A binder for this site on the TfoX N-terminal domain-containing protein from Pseudomonadota has to reconcile two kinds of chemistry. Helical proline, phenylalanine and leucine residues offer nonpolar surface to bury, but they lie among aspartates and glutamates, which are costly to strip of water unless they receive polar partners. The binder considered here is a nanobody, and each variant is compared with its parent, the best design up to that point. All structures and binding outcomes described come from computation, and none has been measured.

The target sequence is: MVKPVDPFALHACELLSGVGPCVARRMFGGWGISTDGMNIAIIAWDTLFLKTNTDTEARWLAAGGRPFVYEAKGKAMKLNYFTPPDEALESPALMLPWARLALEAAVAARKPKRRTRR

The starting nanobody is: QVQLQESGGGLVQPGGSLRLSCAASGFILNDYRMYWVRQAPEKGLEWVSTIDKGSDRTYYKDSVKGRFTVSRDNAKNTLYLQMNSLKPEDAAQYYCARNSGGGGSFSGDYYRGQGTQVTVSS

Predicted starting complex, target first:
């Protein structure tokens, strides 16, 4: 029997598709979801977390989002990924505002090159 | 051992209905989020529906919303997919699935059965 791709990863890729085609890749402890080569979400513990940054974090918190936290070497480690509101899971249309914020955070995370080296 | 066995597929005309069953053994169905996925020839695996553990919250791919209903019968430990108003694009091998989940497993293997074929012909 061929092992299937995580069905929740397939579900999440469809939810996030408003910002472009999404690809899920297996990673340690879960799945990473990318579009156009940029990571915008992760899945762990059957839970979807979308990429954030300091500029957008307040909006995620105000919507009741919870941060991705995992234990490594006895310590809690927090990443800049938050759960979307529950209603966003109902459709790609309801997910789209949050997927756009995740893409914005992913774009902002790229290293600048020529502008910073003048 | 965790096992899933799909049944109820067959040949129907467009507009027809089928009810798929997924008999689960080796685990309590209601303790896990369950999925229906499908695969047409020469296409990738496609998500169809999700039902949350311990609740009636359900999710559907947009193209099947309003036509398909996922449900479970905890007494029979069986998951169902009621498919109405079937279209030719719904023809596929259908699988029910459960993640390998439990405790500390985050991205383990997924369990699914052998699938059941749905054919829609005009």
């Amino acid at each position: 029997m061929v092992k299937p791709v995580d069905p929740f990863a397939l579900h999440a890729c469809e939810l996030l598709s408003g910002v472009g085609p999404c690809v899920a890749r297996r990673m340690f402890g879960g799945w990473g979801i990318s579009t156009d080569g940029m990571n915008i979400a992760i899945i762990a513990w059957d839970t979807l977390f979308l990429k954030t940054n300091t500029d957008t974090e307040a909006r995620w918190l105000a919507a009741g989002g919870r941060p991705f936290v995992y234990e490594a070497k006895g310590k809690a480690m927090k990443l800049n990924y938050f759960t979307p509101p529950d209603e966003a899971l109902e459709s790609p249309a309801l997910m789209l505002p949050w997927a756009r914020l995740a893409l914005e955070a992913a774009v902002a995370a790229r290293k600048p090159k020529r502008r910073t080296r003048r | 051992q965790v096992q899933l066995q799909e049944s109820g597929g067959g040949l129907v005309q467009p507009g027809g209905s089928l009810r798929l069953s997924c008999a689960a053994s080796g685990f309590i169905l209601n303790d896990y989020r369950m999925y229906w996925v499908r695969q047409a020839p020469e296409k990738g695996l496609e998500w169809v529906s999700t039902i949350d553990k311990g609740s009636d919250r359900t999710y559907y791919k947009d193209s099947v919303k309003g036509r398909f209903t996922v449900s479970r019968d905890n007494a029979k430990n069986t998951l169902y997919l009621q498919m109405n108003s079937l279209k030719p694009e719904d023809a596929a091998q259908y699988y029910c699935a459960r993640n390998s989940g439990g405790g500390g497993s985050f991205s383990g293997d997924y369990y699914r059965g052998q699938g059941t074929q749905v054919t829609v012909s005009s």

Numbering is sequential along each chain and follows no antibody scheme. In the starting model, binder Tyr35 lies against target Pro7 and Phe8, while binder Leu45, Trp47, Thr50 and Lys61 cover the helical face formed by target Leu10, His11 and Glu14. Binder Arg33, Tyr59 and Tyr110 extend the interface toward target Asp46, Leu89 and the N-terminal segment, respectively.

The first variant, Asp52Arg in CDR2, gives a predicted loss of affinity. Binder Asp52 has no persistent contact with the target, and the arginine variant cannot be placed with confidence. A positive charge might seem suited to an acidic site, but the contacts do not explain why it fares worse here.

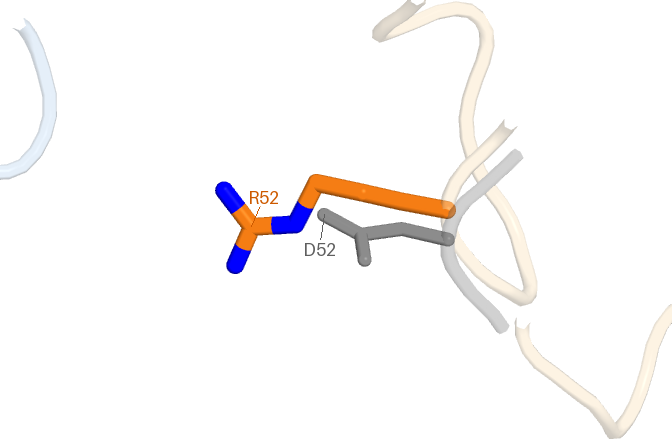
Close-up of Asp52Arg, with the old side chain gray and the new one orange; target residues, blue in these views, are too distant to appear here. In every panel, a dashed line is a polar contact in that particular model; some don't hold up in repeat predictions, and the text doesn't count them.

Ile28Thr, in CDR1, outperforms the parent in silico. Neither side chain engages the target steadily, so any benefit is presumably indirect, perhaps through a polar residue better suiting this part of the loop. Thr28 is carried forward.

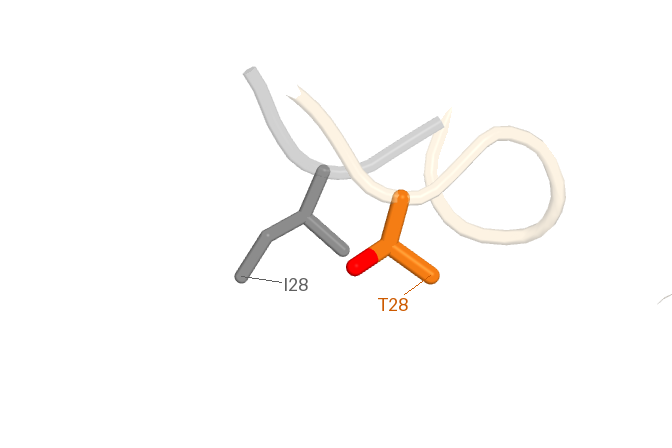
Close-up of Ile28Thr, with no target residue near enough to be drawn.

The next variant combines Tyr35Ala in CDR1 with Gly101Val in CDR3 and is expected to enhance affinity. Alanine keeps the tyrosine's contact with target Pro7 but gives up Phe8. Binder Gly101 only grazes target Asp46, and the valine finds no steady partner. Elsewhere, binder Arg33 gains a salt bridge to Asp46, and binder Ala97 meets Pro7. Removing a bulky ring may let the surfaces settle together, although this variant alone cannot apportion the credit. Both mutations enter the parent.

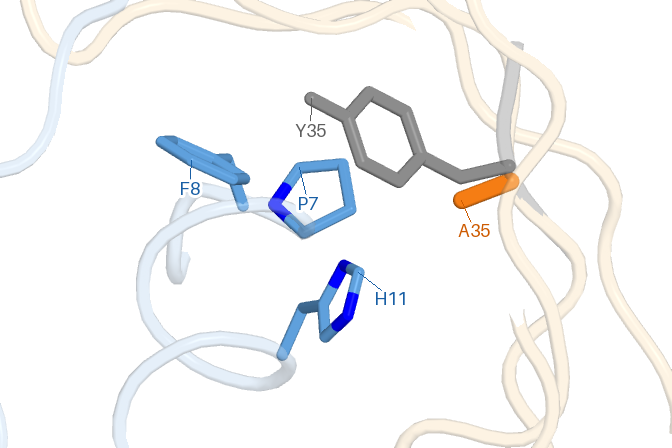
Tyr35Ala, shown with target Pro7, Phe8 and His11.

A large predicted loss follows from Arg33Val in CDR1. In the parent, the arginine rests against target Phe8, donates a hydrogen bond to the backbone of target Asp46 and pairs with its carboxylate. The variant has no reliable binding geometry, plausibly because valine lacks both the reach and the charge for these interactions.

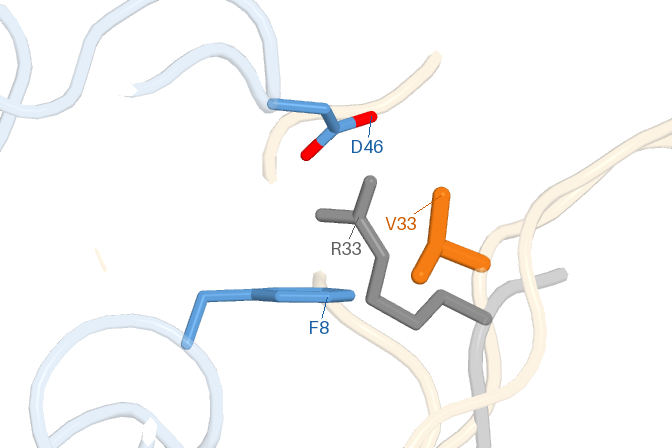
Arg33Val, shown with target Phe8 and Asp46.

Asp109Ile, in CDR3, is expected to reduce affinity sharply. The parent's aspartate makes only glancing contact with target Arg26, yet with isoleucine the complex is no longer modelled confidently. So marginal a contact hardly accounts for the result. A branched, nonpolar residue may instead disturb the conformation of the loop.

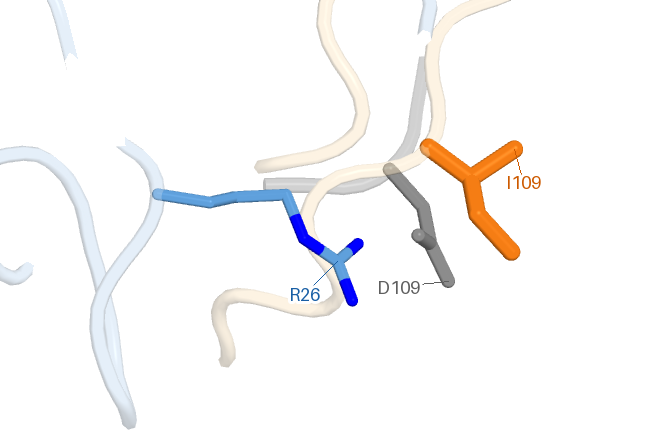
Asp109Ile beside target Arg26.

Ala35Tyr, which restores the original CDR1 residue while retaining Val101, underperforms by a wide margin in silico. The tyrosine again touches target Phe8 as well as Pro7, whereas alanine touches only Pro7. This comparison isolates position 35 and shows that, in this background, the smaller residue is preferred despite its more limited contact. The likely inference is that the ring hinders the fit of its neighbours.

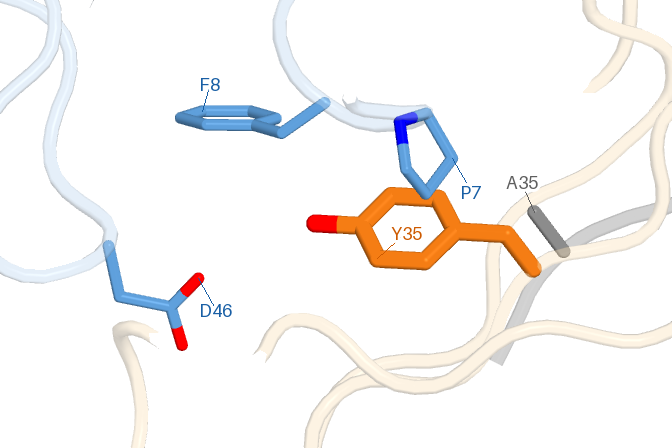
Ala35Tyr, shown with target Pro7, Phe8 and Asp46.

In CDR2, Tyr59Leu brings a large predicted loss. The tyrosine lies across target His11, Leu89 and Glu90, linking two separate helical segments, and the leucine variant yields no dependable pose. Hydrophobicity alone appears insufficient to replace the broad, flat ring.

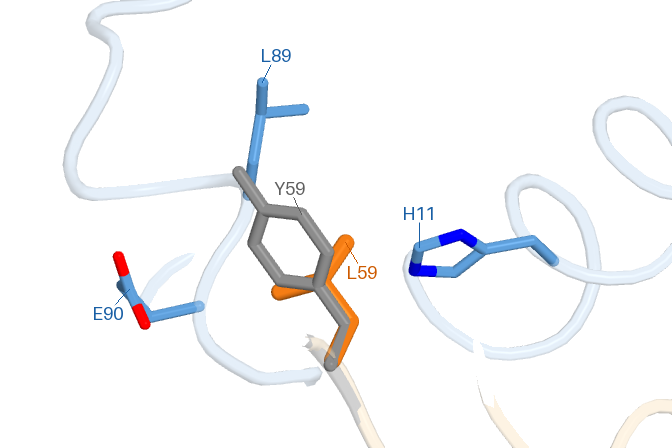
Tyr59Leu, with the variant laid onto the parent's pose, beside target His11, Leu89 and Glu90.

Tyr59Arg, at the same position, is expected to weaken binding greatly. Arginine could in principle pair with target Asp86 or Glu90, but no convincing arrangement emerges to replace the tyrosine's contacts. Taken with the leucine result, this suggests that the site favors the shape of tyrosine over either aliphatic bulk or complementary charge.

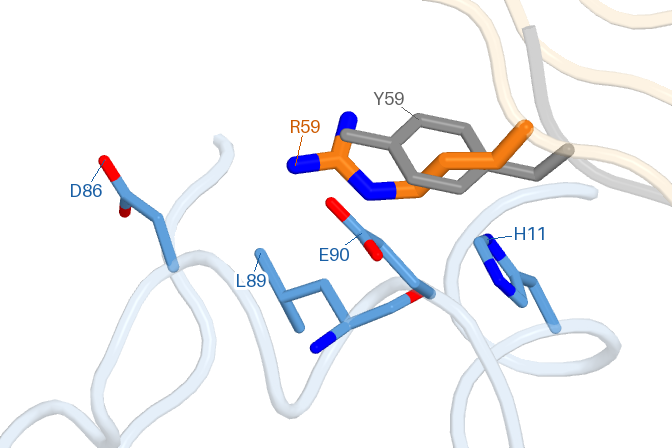
Tyr59Arg, shown with target His11, Asp86, Leu89 and Glu90.

The CDR1 variant Arg33Pro falls far below the parent in silico. Its position on the target is uncertain, and proline cannot reproduce the arginine's span from target Phe8 to Asp46. Proline also constrains the backbone, but since valine is likewise strongly disfavored, loss of the arginine's interactions is the simpler explanation for both.

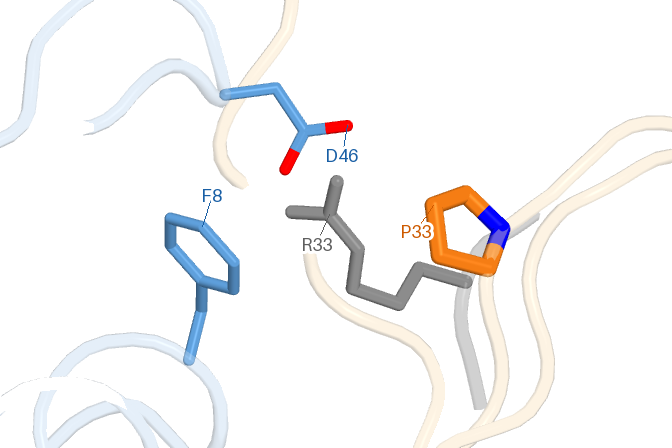
Arg33Pro beside target Phe8 and Asp46.

With Asn99Ser in CDR3, there is a predicted gain. The parent's asparagine sits against target Phe8, whereas serine forms a hydrogen bond to target Asp6. A polar amide beside a nonpolar ring is thus exchanged for a small hydroxyl with an acidic partner, which is probably the better chemical match. Ser99 is retained in the new parent.

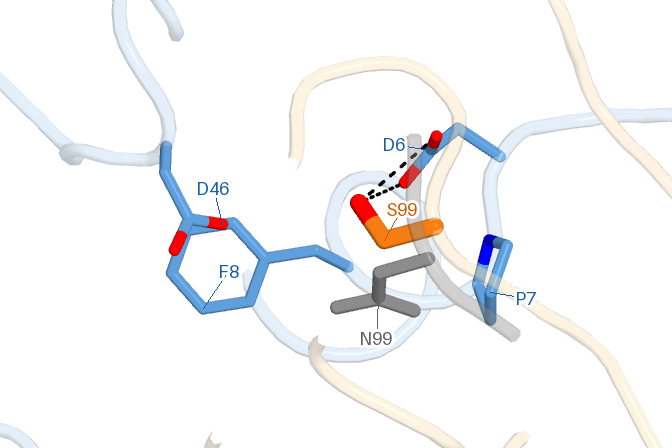
Asn99Ser, shown with target Asp6, Pro7, Phe8 and Asp46.

Gly102Lys, further along CDR3, leaves predicted affinity essentially unchanged. The glycine brushes target Asp46, but lysine establishes no lasting contact with that carboxylate or any other target residue. Binder Tyr110 gains contacts with target Arg26 and Trp31, including a hydrogen bond to the latter, while leaving Pro4, and binder Ser100 loses its hydrogen bonding to target Asp6. These changes may offset one another, and the mutation is not kept.

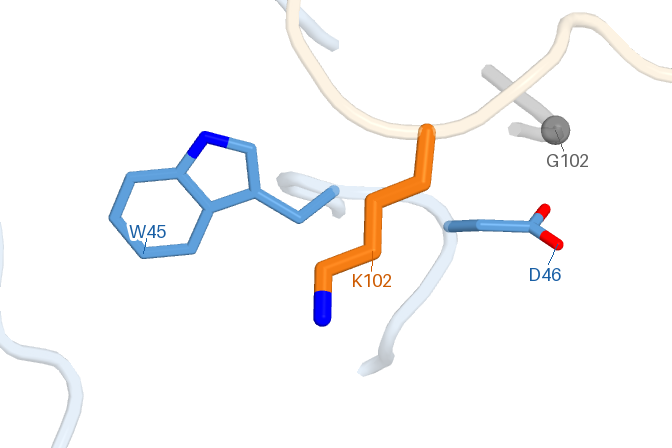
Gly102Lys beside target Trp45 and Asp46.

Gly108Glu, also in CDR3, performs about as well as the parent in silico. Like glycine, glutamate only skims target Arg26, and no salt bridge forms despite their opposite charges. A new contact between binder Phe106 and target Phe28 brings no evident advantage, so the parent stands.

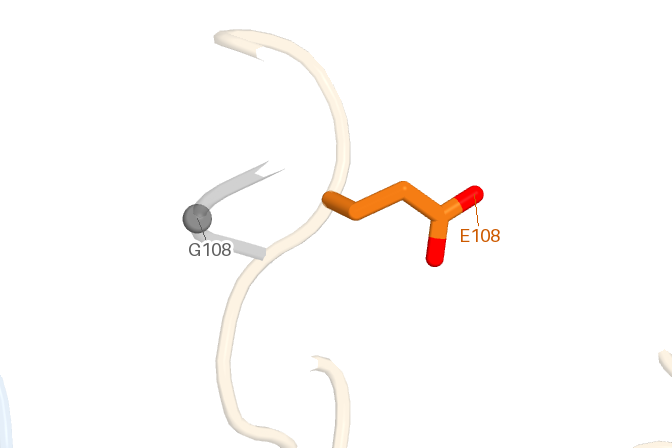
Gly108Glu, with the parent laid onto the variant's pose and no target residue close enough to be drawn.

At the base of CDR3, Arg98Trp is expected to reduce affinity. Both side chains make only marginal contact with target Pro7, so the indole adds little packing. Binder Arg57 gains a salt bridge to target Glu90, but binder Ser100 no longer hydrogen-bonds to target Asp6. That loss may contribute, although it also occurs in Gly102Lys without a net penalty and is unlikely to be the whole explanation.

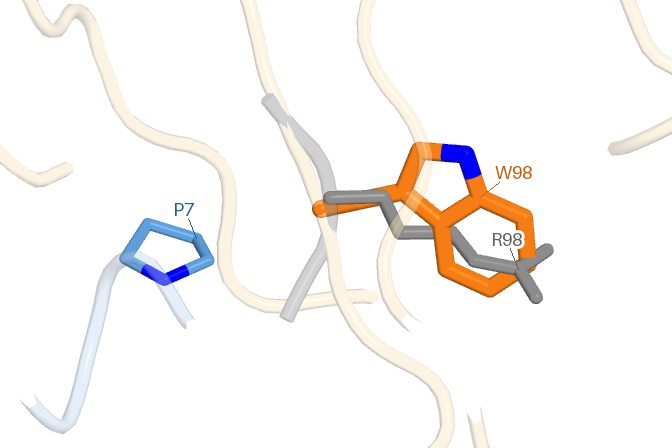
Arg98Trp beside target Pro7.

Thr50His, in CDR2, underperforms the parent in silico. Threonine both touches target His11 and hydrogen-bonds to it, while histidine keeps the contact without the bond. Binder Trp47 also loses its contact with target Glu14. New interactions, from binder Arg57 to target Glu90 and from binder Val101 to target Asp6 and Trp31, apparently do not compensate. A compact hydroxyl-bearing residue seems to fit this helical face better than an imidazole.

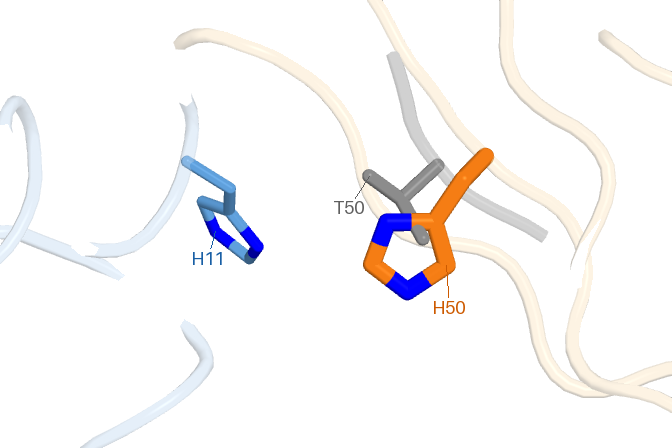
Thr50His beside target His11.

No appreciable change in affinity is predicted for Gly108Asn in CDR3. Asparagine stays at the fringe of target Arg26, as glycine and glutamate do, which suggests that this position contributes little to recognition. The parent keeps its glycine.

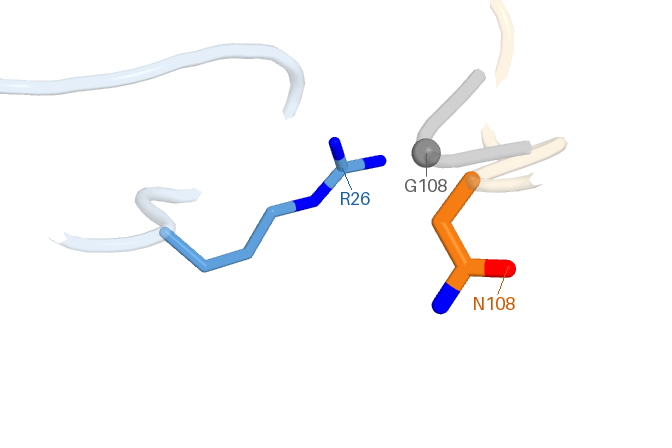
Gly108Asn beside target Arg26.

Phe106Met, in the same loop, is roughly neutral in silico. The parent's phenylalanine makes only a faint contact with target Gly29, and methionine has no consistent partner. Binder Val101 gains contacts with target Asp6 and Ile43 without a net benefit. The aromatic ring appears dispensable, and the mutation is not adopted.

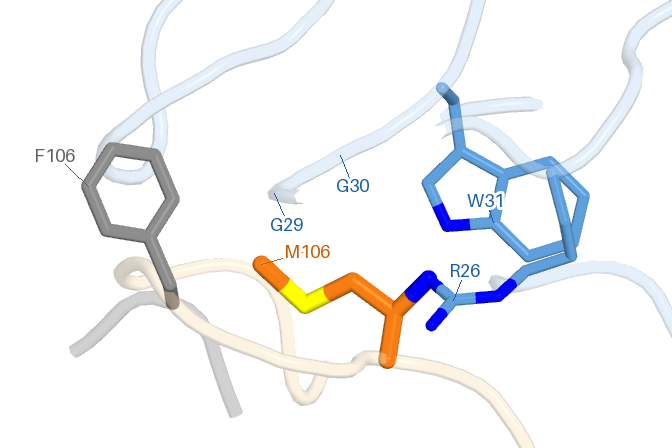
Phe106Met, with the parent laid onto the variant's pose, beside target Arg26, Gly29, Gly30 and Trp31.

The best design overall therefore carries Ile28Thr, Tyr35Ala, Asn99Ser and Gly101Val. It far outperforms the starting nanobody in silico, and its interface is modelled with confidence.

Its sequence is: QVQLQESGGGLVQPGGSLRLSCAASGFTLNDYRMAWVRQAPEKGLEWVSTIDKGSDRTYYKDSVKGRFTVSRDNAKNTLYLQMNSLKPEDAAQYYCARSSVGGGSFSGDYYRGQGTQVTVSS

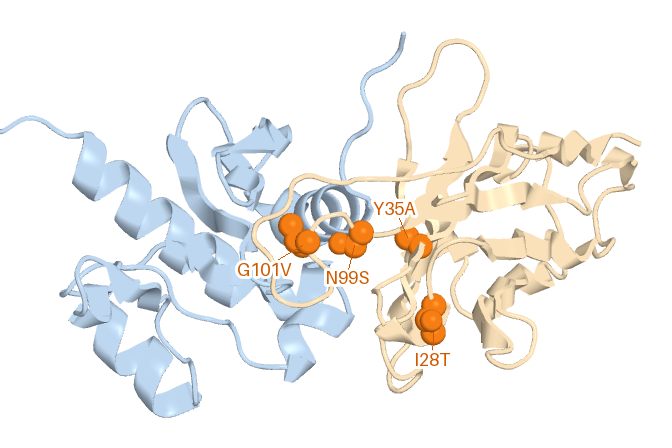
The whole final complex, with the target pale blue, the binder pale orange and the side chains that differ from the start shown as orange spheres.

Against this target, the predictions favor a binder that fits closely around the helix bearing Pro7, Phe8 and His11 and supplies partners to the surrounding carboxylates. They call for arginine at binder position 33 to span target Phe8 and Asp46, and tyrosine at 59 to cover target His11, Leu89 and Glu90. Small side chains are preferred nearby: alanine at 35 against target Pro7, threonine at 50 bonding to target His11, and serine at 99 joining Ser100 in bonding to target Asp6. In the final model, binder Leu45, Trp47 and Tyr110 add packing, while binder Lys53, Arg57 and Lys61 pair with target Asp46, Asp86 and Glu14, respectively, although no variant tests these residues.

The predictions disfavor the larger rings tried at binder positions 35 and 50, and every tested replacement of Arg33 or Tyr59. They also argue for caution at binder Asp52, Arg98 and Asp109, where the mutations tried are costly despite little direct contact. At binder positions 102 and 108, merely placing a charge near its opposite on the target brings no predicted gain.